A loop tyrosine, with two more tyrosines and several arginines for neighbours, marked the site on the target, D,D-heptose 1,7-bisphosphate phosphatase from Alphaproteobacteria. The binder was a 118-residue nanobody. Nothing was assayed; every structure and effect on binding was a model's prediction.

Target sequence: MSRLDTAEPEPPSAPRPAEAPTATPRPAAFLDRDGTLNVEVGYAHRPDQISWIDGAVAAIRRLNRAGWWVIVITNQAGVAYGYYDEETVRALHRWMTADLAARGARVDAFYYCPHHATRGLGRYRVACDCRKPGPGLLRQAMADFPVDPARSFILGDKPSDGAAGHALGIAGHLYRGGDLDTLVSRLMAESGA

Starting nanobody: QVQLQESGGGLVQAGGSLRLSCAASGTNISDIIMGWYRQAPGKEREFVATIFVNGRIDYADSVKGRFTISRDNAKNTVYLQMNSLKPEDTAVYYCAVDSDGHGGPEYWGQGTQVTVSS

Modelled complex:
């Protein structure tokens, strides 16, 4: 039996030609999804539920132009609660990838946790390492991408987002509202990249 | 302290209808997410419908168009109207509360049996 329920989240759904990883690690912006990139509406899982936060697309483009990895790290406990399934999450992430691309922006990967240790249903009731503040999704992303953690940051609207990076040497920052591009520009300057 | 009481289950022929009720106490249903789940013998519990605080409603694909969730805030009660019932809808139906909007279903009722005969 495979470890489907506790396995790492999948990268974007379509196989891509292997991008030659650079030999040189790059800074990464690890971004929360709901409440950071898109407006929080509670268990967003369909494209019609996504509205980009002011400055989110511009922030991603800024990171793209500067050669940063842009990686989404998201808790999707709605899967654990049965509100939607993992394929729904992956389909939404494919749609988000396409919508961002139409706006000139690229997210390099989406990672999600479908678990909840006490309130998950069936195979999703797992005390996992991937649900933030656990670092498991960040660790997987750093295994998949050559990341320089000292020049990187994690940004989310909850303290658990920043906490996920602590053991990995990744600076955590809290988004409290306002134009996301302005905040991301400042964080990039502060990182020394 | 939150308690949920389901009622309205029973035996019905395929194509028929039932209305389930979930009376809540210890909380105000206008402030929380309420949902219906079901569990057939030998299967995992599965999502049926959710009504959110702001009135957004989500359904499982298998029931979309046949089932309607609603609430009556004055009676502190959530309903599941089930039309065009099929034998595969046979299950124990549970209501559940997601009281903090991100922690998931926290409180559950005892369940009510729905049996759909062909």
């Amino acid at each position: 039996m495979s470890r489907l329920d506790t396995a790492e989240p999948e990268p974007p759904s379509a196989p891509r030609p292997a991008e030659a990883p650079t030999a040189t690690p790059r800074p990464a912006a690890f971004l929360d999804r709901d409440g950071t990139l898109n407006v929080e509406v509670g268990y967003a899982h369909r494209p019609d539920q996504i509205s980009w936060i002011d400055g989110a697309v511009a922030a991603i483009r800024r990171l793209n132009r500067a050669g940063w990895w842009v990686i989404v790290i998201t808790n999707q406990a709605g899967v654990a609660y049965g509100y939607y399934d993992e394929e729904t999450v992956r389909a939404l992430h494919r749609w988000m990838t396409a919508d961002l691309a139409a706006r000139g922006a690229r997210v390099d990967a989406f990672y999600y946790c479908p678990h909840h240790a006490t309130r998950g249903l069936g195979r999703y009731r797992v005390a996992c390492d991937c649900r933030k503040p656990g670092p498991g999704l960040l660790r997987q992303a750093m295994a998949d991408f050559p990341v320089d953690p000292a020049r990187s940051f994690i940004l989310g609207d909850k303290p658990s987002d920043g906490a996920a990076g602590h053991a990995l040497g990744i600076a955590g920052h809290l988004y409290r509202g306002g134009d996301l591009d302005t905040l991301v520009s400042r964080l990039m300057a502060e990182s020394g990249a | 302290q939150v308690q949920l009481q389901e009622s309205g289950g029973g035996l019905v022929q395929a194509g028929g209808s039932l209305r389930l009720s979930c009376a809540a106490s210890g909380t105000n249903i206008s402030d929380i997410i309420m949902g219906w789940y079901r569990q057939a013998p030998g299967k995992e519990r599965e999502f049926v419908a959710t009504i959110f605080v702001n009135g957004r409603i989500d359904y499982a694909d298998s029931v979309k168009g046949r089932f309607t969730i609603s609430r009556d805030n004055a009676k502190n009660t959530v309903y599941l109207q089930m039309n065009s019932l099929k034998p595969e809808d046979t299950a124990v139906y549970y209501c559940a509360v997601d009281s903090d909007g991100h922690g998931g279903p926290e409180y559950w009722g005892q369940g009510t049996q729905v049996t759909v005969s062909s």

Numbering ran sequentially along each chain, not by an antibody scheme. Among the binder's three binding loops (CDRs), Ile33 in CDR1 and Phe52 in CDR2 rested against target Tyr43, while CDR3 reached target Tyr43, Tyr81, Tyr83 and Arg119. This design was the first incumbent, the best so far from which each variant was made.

## Variant 1

Changing phenylalanine 52 to proline probably left the nanobody binding less tightly, by prediction. The CDR2 ring had lain against target Tyr43, and with proline the binder could not be placed reliably. Either the lost aromatic surface or the constrained backbone could have been responsible.

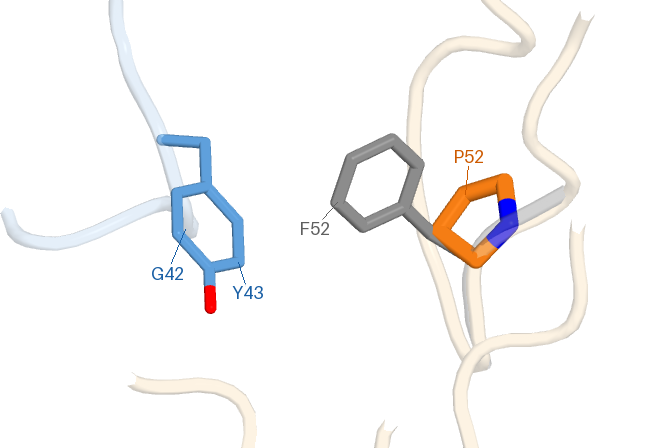
Phenylalanine 52 to proline, overlaid on the incumbent's pose, with the old side chain gray, the new orange, and target Gly42 and Tyr43 blue. Dashes in these pictures mark polar contacts in a single prediction; the text counts only contacts that most of the models share.

## Variant 2

In this model, glutamate 106 to tyrosine appeared to leave the nanobody worse at binding. The CDR3 glutamate had packed against target Arg119 and formed a salt bridge with it. No dependable pose emerged, so lost charge and added bulk both remained possible causes.

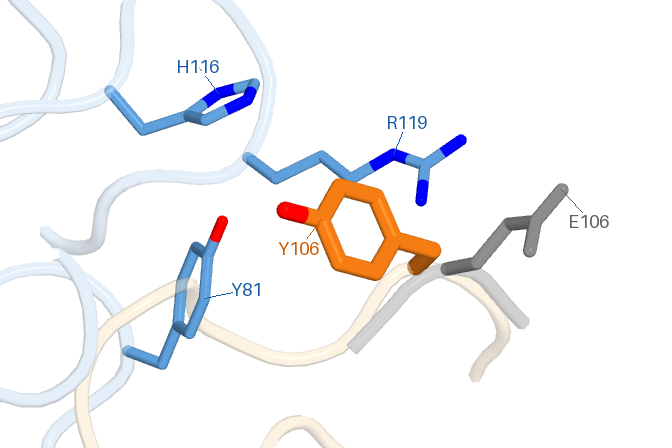
Glutamate 106 to tyrosine on the incumbent's pose, with target Tyr81, His116 and Arg119.

## Variant 3

Once phenylalanine 52 went to leucine, glycine 101 to phenylalanine and glycine 103 to proline, the binder was predicted to grip more loosely than the incumbent. Binder Phe52 had packed against target Tyr43, Gly101 had grazed it, and the Gly103 backbone had hydrogen-bonded to target Tyr81. The new placement was uncertain, and no single replacement could be blamed.

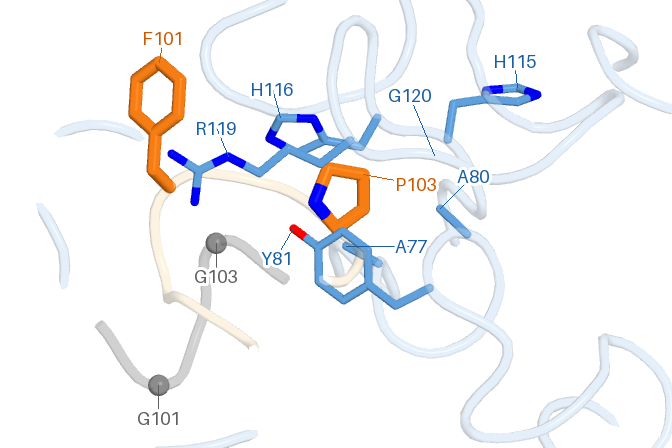
Glycine 101 to phenylalanine and glycine 103 to proline on the incumbent's pose, with target Tyr81 and Arg119.

## Variant 4

Taking on aspartate 58 to glutamate and glycine 103 to arginine brought a large predicted improvement in binding. In CDR2, Glu58 kept the salt bridge to target Arg46 and, plausibly through its extra methylene, gained packing and a hydrogen bond with target His45. In CDR3, the Arg103 backbone kept the hydrogen bond to target Tyr81 and also bonded to target Arg119, despite bringing like charges close. Binder Phe52 additionally met target Tyr83. The replacements were not tested apart, and both entered the new incumbent.

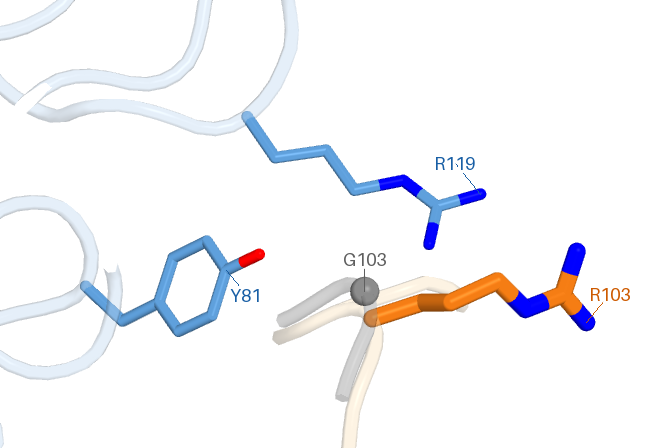
Glycine 103 to arginine, with target Tyr81 and Arg119.

## Variant 5

As modelled, histidine 102 to lysine probably left the nanobody binding more tightly. The CDR3 histidine had brushed target Glu40, Tyr43 and Tyr81, and lysine brushed only the tyrosines, which did not explain the gain. Elsewhere, binder framework residue Glu44 acquired a salt bridge to target Arg125. Lys102 was carried forward.

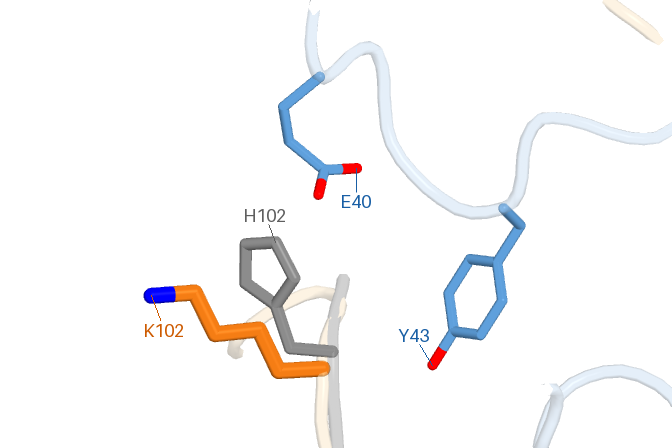
Histidine 102 to lysine, with target Glu40 and Tyr43.

## Variant 6

In this model, phenylalanine 52 to valine, arginine 56 to threonine and glycine 104 to aspartate appeared to make binding far worse. Binder Phe52 had rested on target Tyr43 and Tyr83, and Arg56 on target Gln49, while Gly104 had skimmed the site's tyrosines and target Arg119. The variant found no convincing position, perhaps because CDR2 lost reach, CDR3 gained bulk, or both.

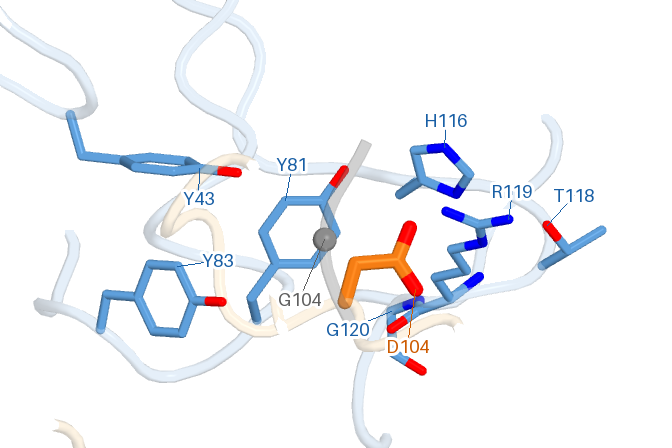
Glycine 104 to aspartate on the incumbent's pose, with target Tyr43, Tyr81, Tyr83 and Arg119.

## Variant 7

Once aspartate 98 was changed to alanine, the expected grip was far looser than the incumbent's. This CDR3 aspartate had hydrogen-bonded to target Tyr43 and Tyr83, which alanine's methyl group cannot do. The lone replacement left no trustworthy pose, suggesting that the carboxylate was a polar anchor.

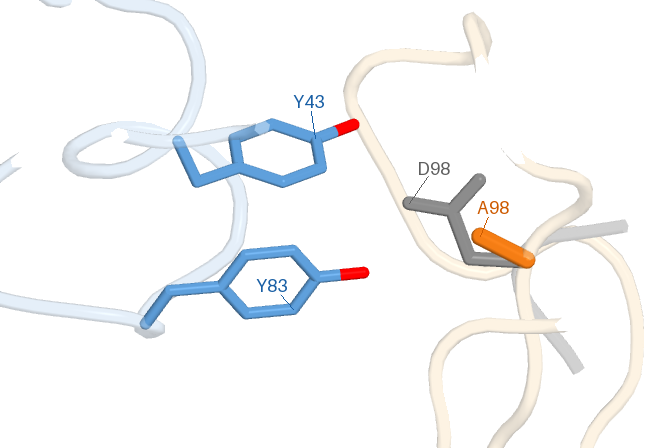
Aspartate 98 to alanine, with target Tyr43 and Tyr83.

## Variant 8

With lysine 102 to phenylalanine and proline 105 to valine, the computed result was a large loss of binding. In CDR3, Lys102 had lightly touched target Tyr43 and Tyr81, and Pro105 had sat against the latter. The new contacts were unresolved; losing proline's rigidity or adding an aromatic ring may have reshaped the loop.

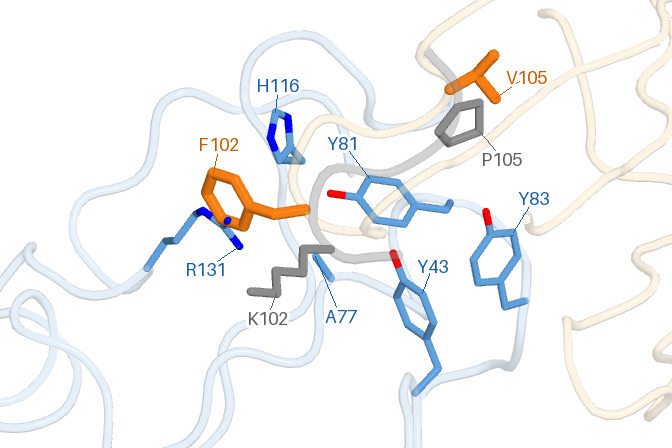
Lysine 102 to phenylalanine and proline 105 to valine on the incumbent's pose, with target Tyr43 and Tyr81.

## Variant 9

Glycine 101 to arginine and glycine 104 to histidine probably left the nanobody binding far less tightly, by prediction. Both CDR3 glycines had made only glancing contact, Gly101 with target Tyr43 and Gly104 with the target's tyrosines and Arg119. No reliable complex emerged, possibly because the loop lacked room for large side chains.

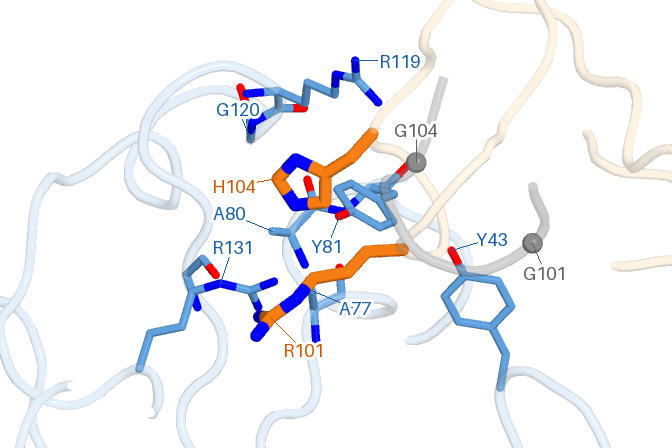
Glycine 101 to arginine and glycine 104 to histidine on the incumbent's pose, with target Tyr43, Tyr81 and Arg119.

## Variant 10

In this model, isoleucine 33 to phenylalanine and glycine 104 to aspartate appeared to leave the nanobody much worse at binding. Binder Ile33 had packed against target Tyr43, which Gly104 also grazed. Either enlargement could have crowded that tyrosine, but the pose was too uncertain to tell.

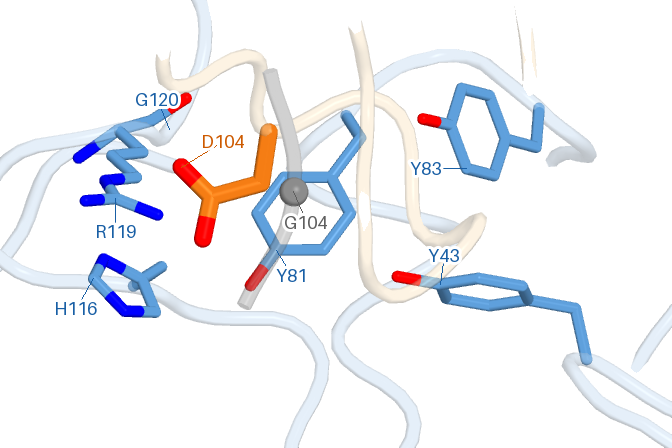
Glycine 104 to aspartate on the incumbent's pose, with target Tyr43, Tyr81 and Tyr83.

## Variant 11

Once glycine 104 was changed to isoleucine, the binder was predicted to grip far more loosely than the incumbent. Faint contacts with target Tyr43, Tyr81, Tyr83 and Arg119 gave way to no credible placement. This isolated position 104, and agreed with the variants carrying aspartate or histidine there: glycine's small size or backbone freedom seemed to let CDR3 fit among the rings.

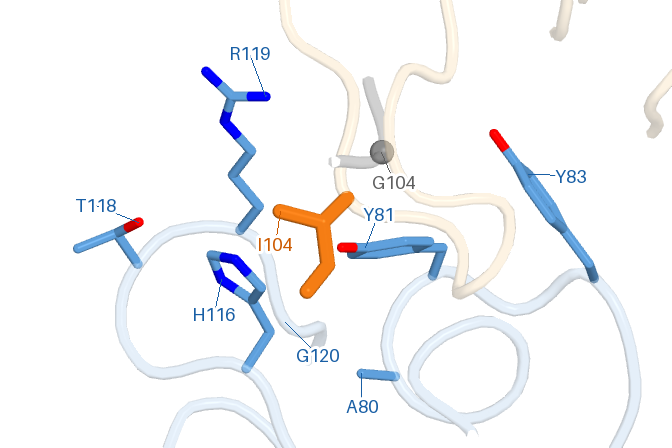
Glycine 104 to isoleucine on the incumbent's pose, with target Tyr81, Tyr83 and Arg119.

## Variant 12

Taking on phenylalanine 52 to leucine, arginine 103 to phenylalanine and glycine 104 to serine produced a large predicted loss of binding. Without a settled pose, neither binder Phe52's former packing on target Tyr43 and Tyr83 nor Arg103's backbone bonds to target Tyr81 and Arg119 could be traced. Even serine may have been too large at 104, though its share was unknown.

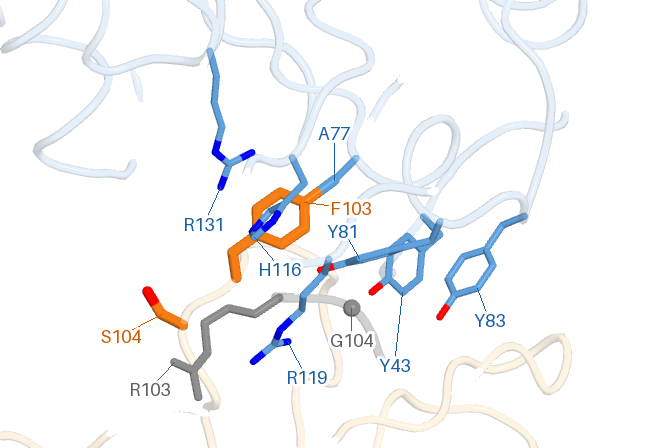
Arginine 103 to phenylalanine and glycine 104 to serine, with target Tyr43, Tyr81, Tyr83 and Arg119.

## Variant 13

As modelled, isoleucine 33 to valine, asparagine 54 to aspartate and glutamate 106 to threonine probably left the nanobody binding more tightly. Val33 gave up packing on target Tyr43 and grazed target Tyr83, while position 54, previously without a steady partner, brushed target Val41. Thr106 still packed on target Arg119, so the salt bridge seemed dispensable here, hinting that tyrosine's earlier problem was size.

Binder Phe52 gained packing on target His45, and binder Arg56 gained hydrogen bonds to the backbone of target Val41 and Tyr43, suggesting that CDR2 had seated more closely. All three replacements passed into the incumbent, with none individually credited.

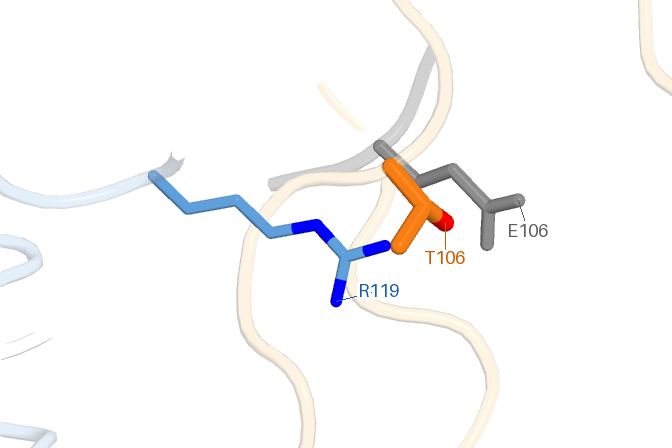
Glutamate 106 to threonine, with target Arg119.

## Variant 14

In this model, threonine 50 to leucine appeared to make binding far worse. Both side chains packed on target Tyr83 from CDR2, but with leucine, binder Phe47 and Phe52 lost their packing on that ring. The larger residue apparently kept its own contact at its neighbours' expense.

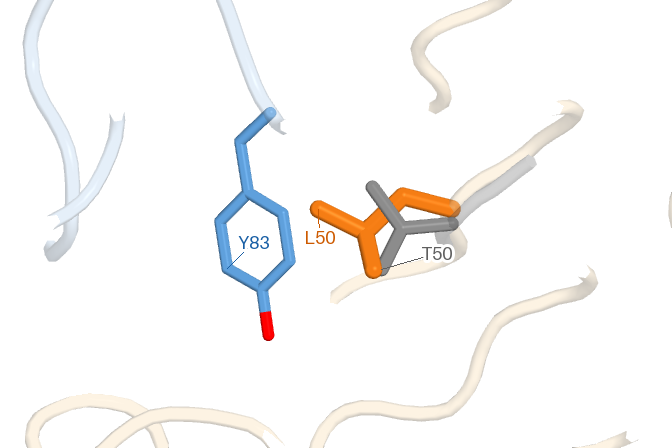
Threonine 50 to leucine, with target Tyr83.

## Variant 15

Once phenylalanine 52 went to histidine, arginine 56 to phenylalanine and aspartate 98 to glutamate, the expected grip was much looser than the incumbent's. Binder Phe52 had covered target Tyr43, His45 and Tyr83, Arg56 had bonded to the target backbone from Val41 to Tyr43, and Asp98 to target Tyr43 and Tyr83. No firm pose remained. A more polar ring, lost hydrogen-bond donors or a longer acid could each have contributed.

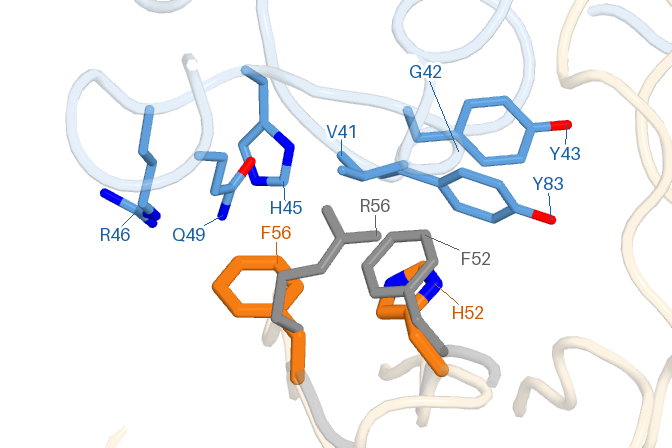
Arginine 56 to phenylalanine and phenylalanine 52 to histidine on the incumbent's pose, with target Val41, Gly42, Tyr43 and His45.

## Variant 16

With phenylalanine 52 to glutamine, aspartate 98 to tyrosine and threonine 106 to arginine, the computed result was a large loss of binding. The binder lost the ring and carboxylate that had engaged target Tyr43 and Tyr83, and gained a positive charge where Thr106 had met target Arg119. Its position became uncertain, and these possible causes could not be separated.

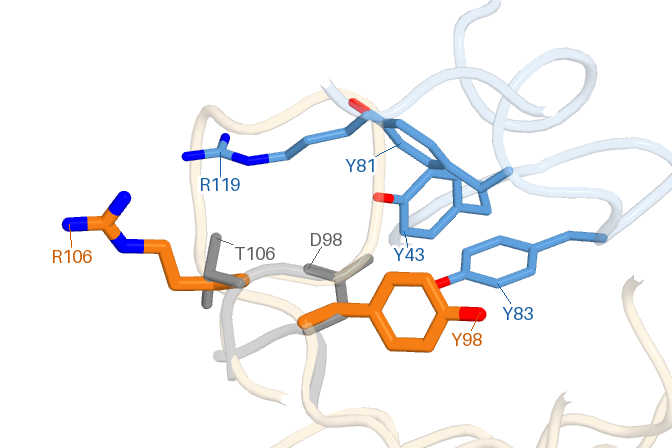
Aspartate 98 to tyrosine and threonine 106 to arginine on the incumbent's pose, with target Tyr43, Tyr83 and Arg119.

## Variant 17

Arginine 56 to proline and threonine 106 to arginine probably left the nanobody binding far less tightly, by prediction. Binder Arg56 had hydrogen-bonded to target Gln49 and the backbone of target Val41, Gly42 and Tyr43, whereas proline merely skimmed target Arg46 and Gln49. Arg106 kept the packing on target Arg119 but set like charges together. These changes seemingly outweighed new packing by binder Val33 and Pro105 on target Tyr83 and a backbone bond from binder Arg103 to target Tyr43.

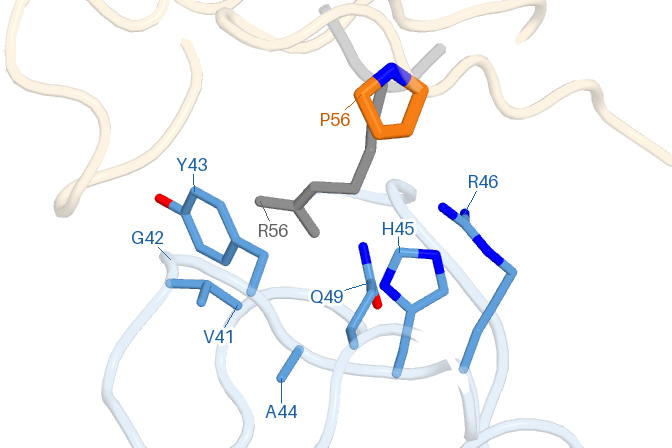
Arginine 56 to proline, with target Val41 through Arg46 and Gln49.

## Variant 18

In this model, glutamate 58 to lysine appeared to leave the nanobody far worse at binding. Lysine lost glutamate's contacts with target His45 and Arg46 and lay against target Tyr83, as binder Val33 now did. Binder Phe47 lost its packing on that ring, and Arg56 its bonds to target Val41 and Gly42. Reversing the charge opposite an arginine likely unsettled the surrounding interface.

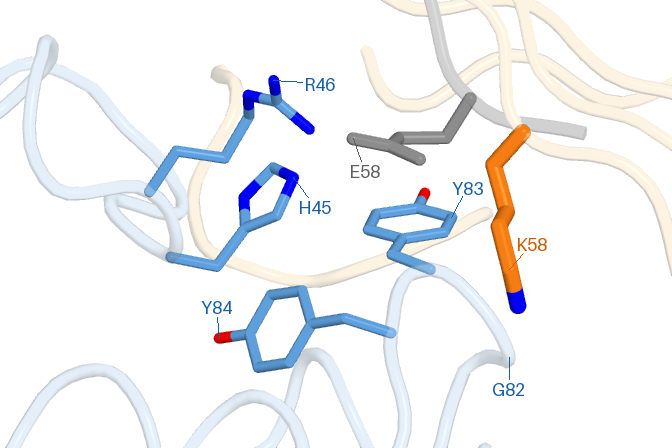
Glutamate 58 to lysine, with target His45, Arg46 and Tyr83.

## The final incumbent

Variant 13 was the best design, with a confidently modelled interface and far better predicted binding than the start. It carried Val33, Asp54, Glu58, Lys102, Arg103 and Thr106.

Final sequence: QVQLQESGGGLVQAGGSLRLSCAASGTNISDIVMGWYRQAPGKEREFVATIFVDGRIEYADSVKGRFTISRDNAKNTVYLQMNSLKPEDTAVYYCAVDSDGKRGPTYWGQGTQVTVSS

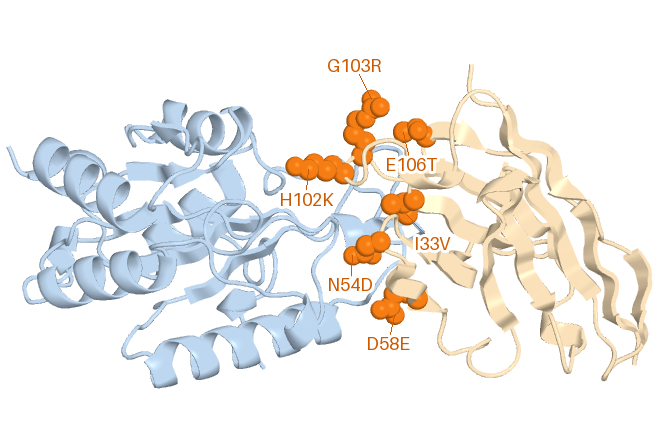
The final complex, with the target pale blue, the binder pale orange and side chains differing from the start as orange spheres.

The predictions favored a binder built around target Tyr43, Tyr81 and Tyr83. In CDR2, that meant a compact threonine at 50, an aromatic phenylalanine at 52, a long hydrogen-bond donor, arginine, at 56, and glutamate at 58 to reach target His45 and Arg46. In CDR3, they favored aspartate at 98 to bond with the tyrosines, lysine at 102, backbone hydrogen bonds from 102 through 104, glycine at 104, proline at 105 against target Tyr81, and a modest side chain at 106. Binder framework residues Tyr37, Arg45 and Phe47 completed the interface but were never varied.

The predictions argued against bulk at binder positions 50 and 104, proline at 52, removing the acid at 98, a positive charge at 58 and tyrosine at 106. Giving up Arg56 or Pro105, or placing arginine at 106, also looked unfavorable, though that evidence came only from combined replacements.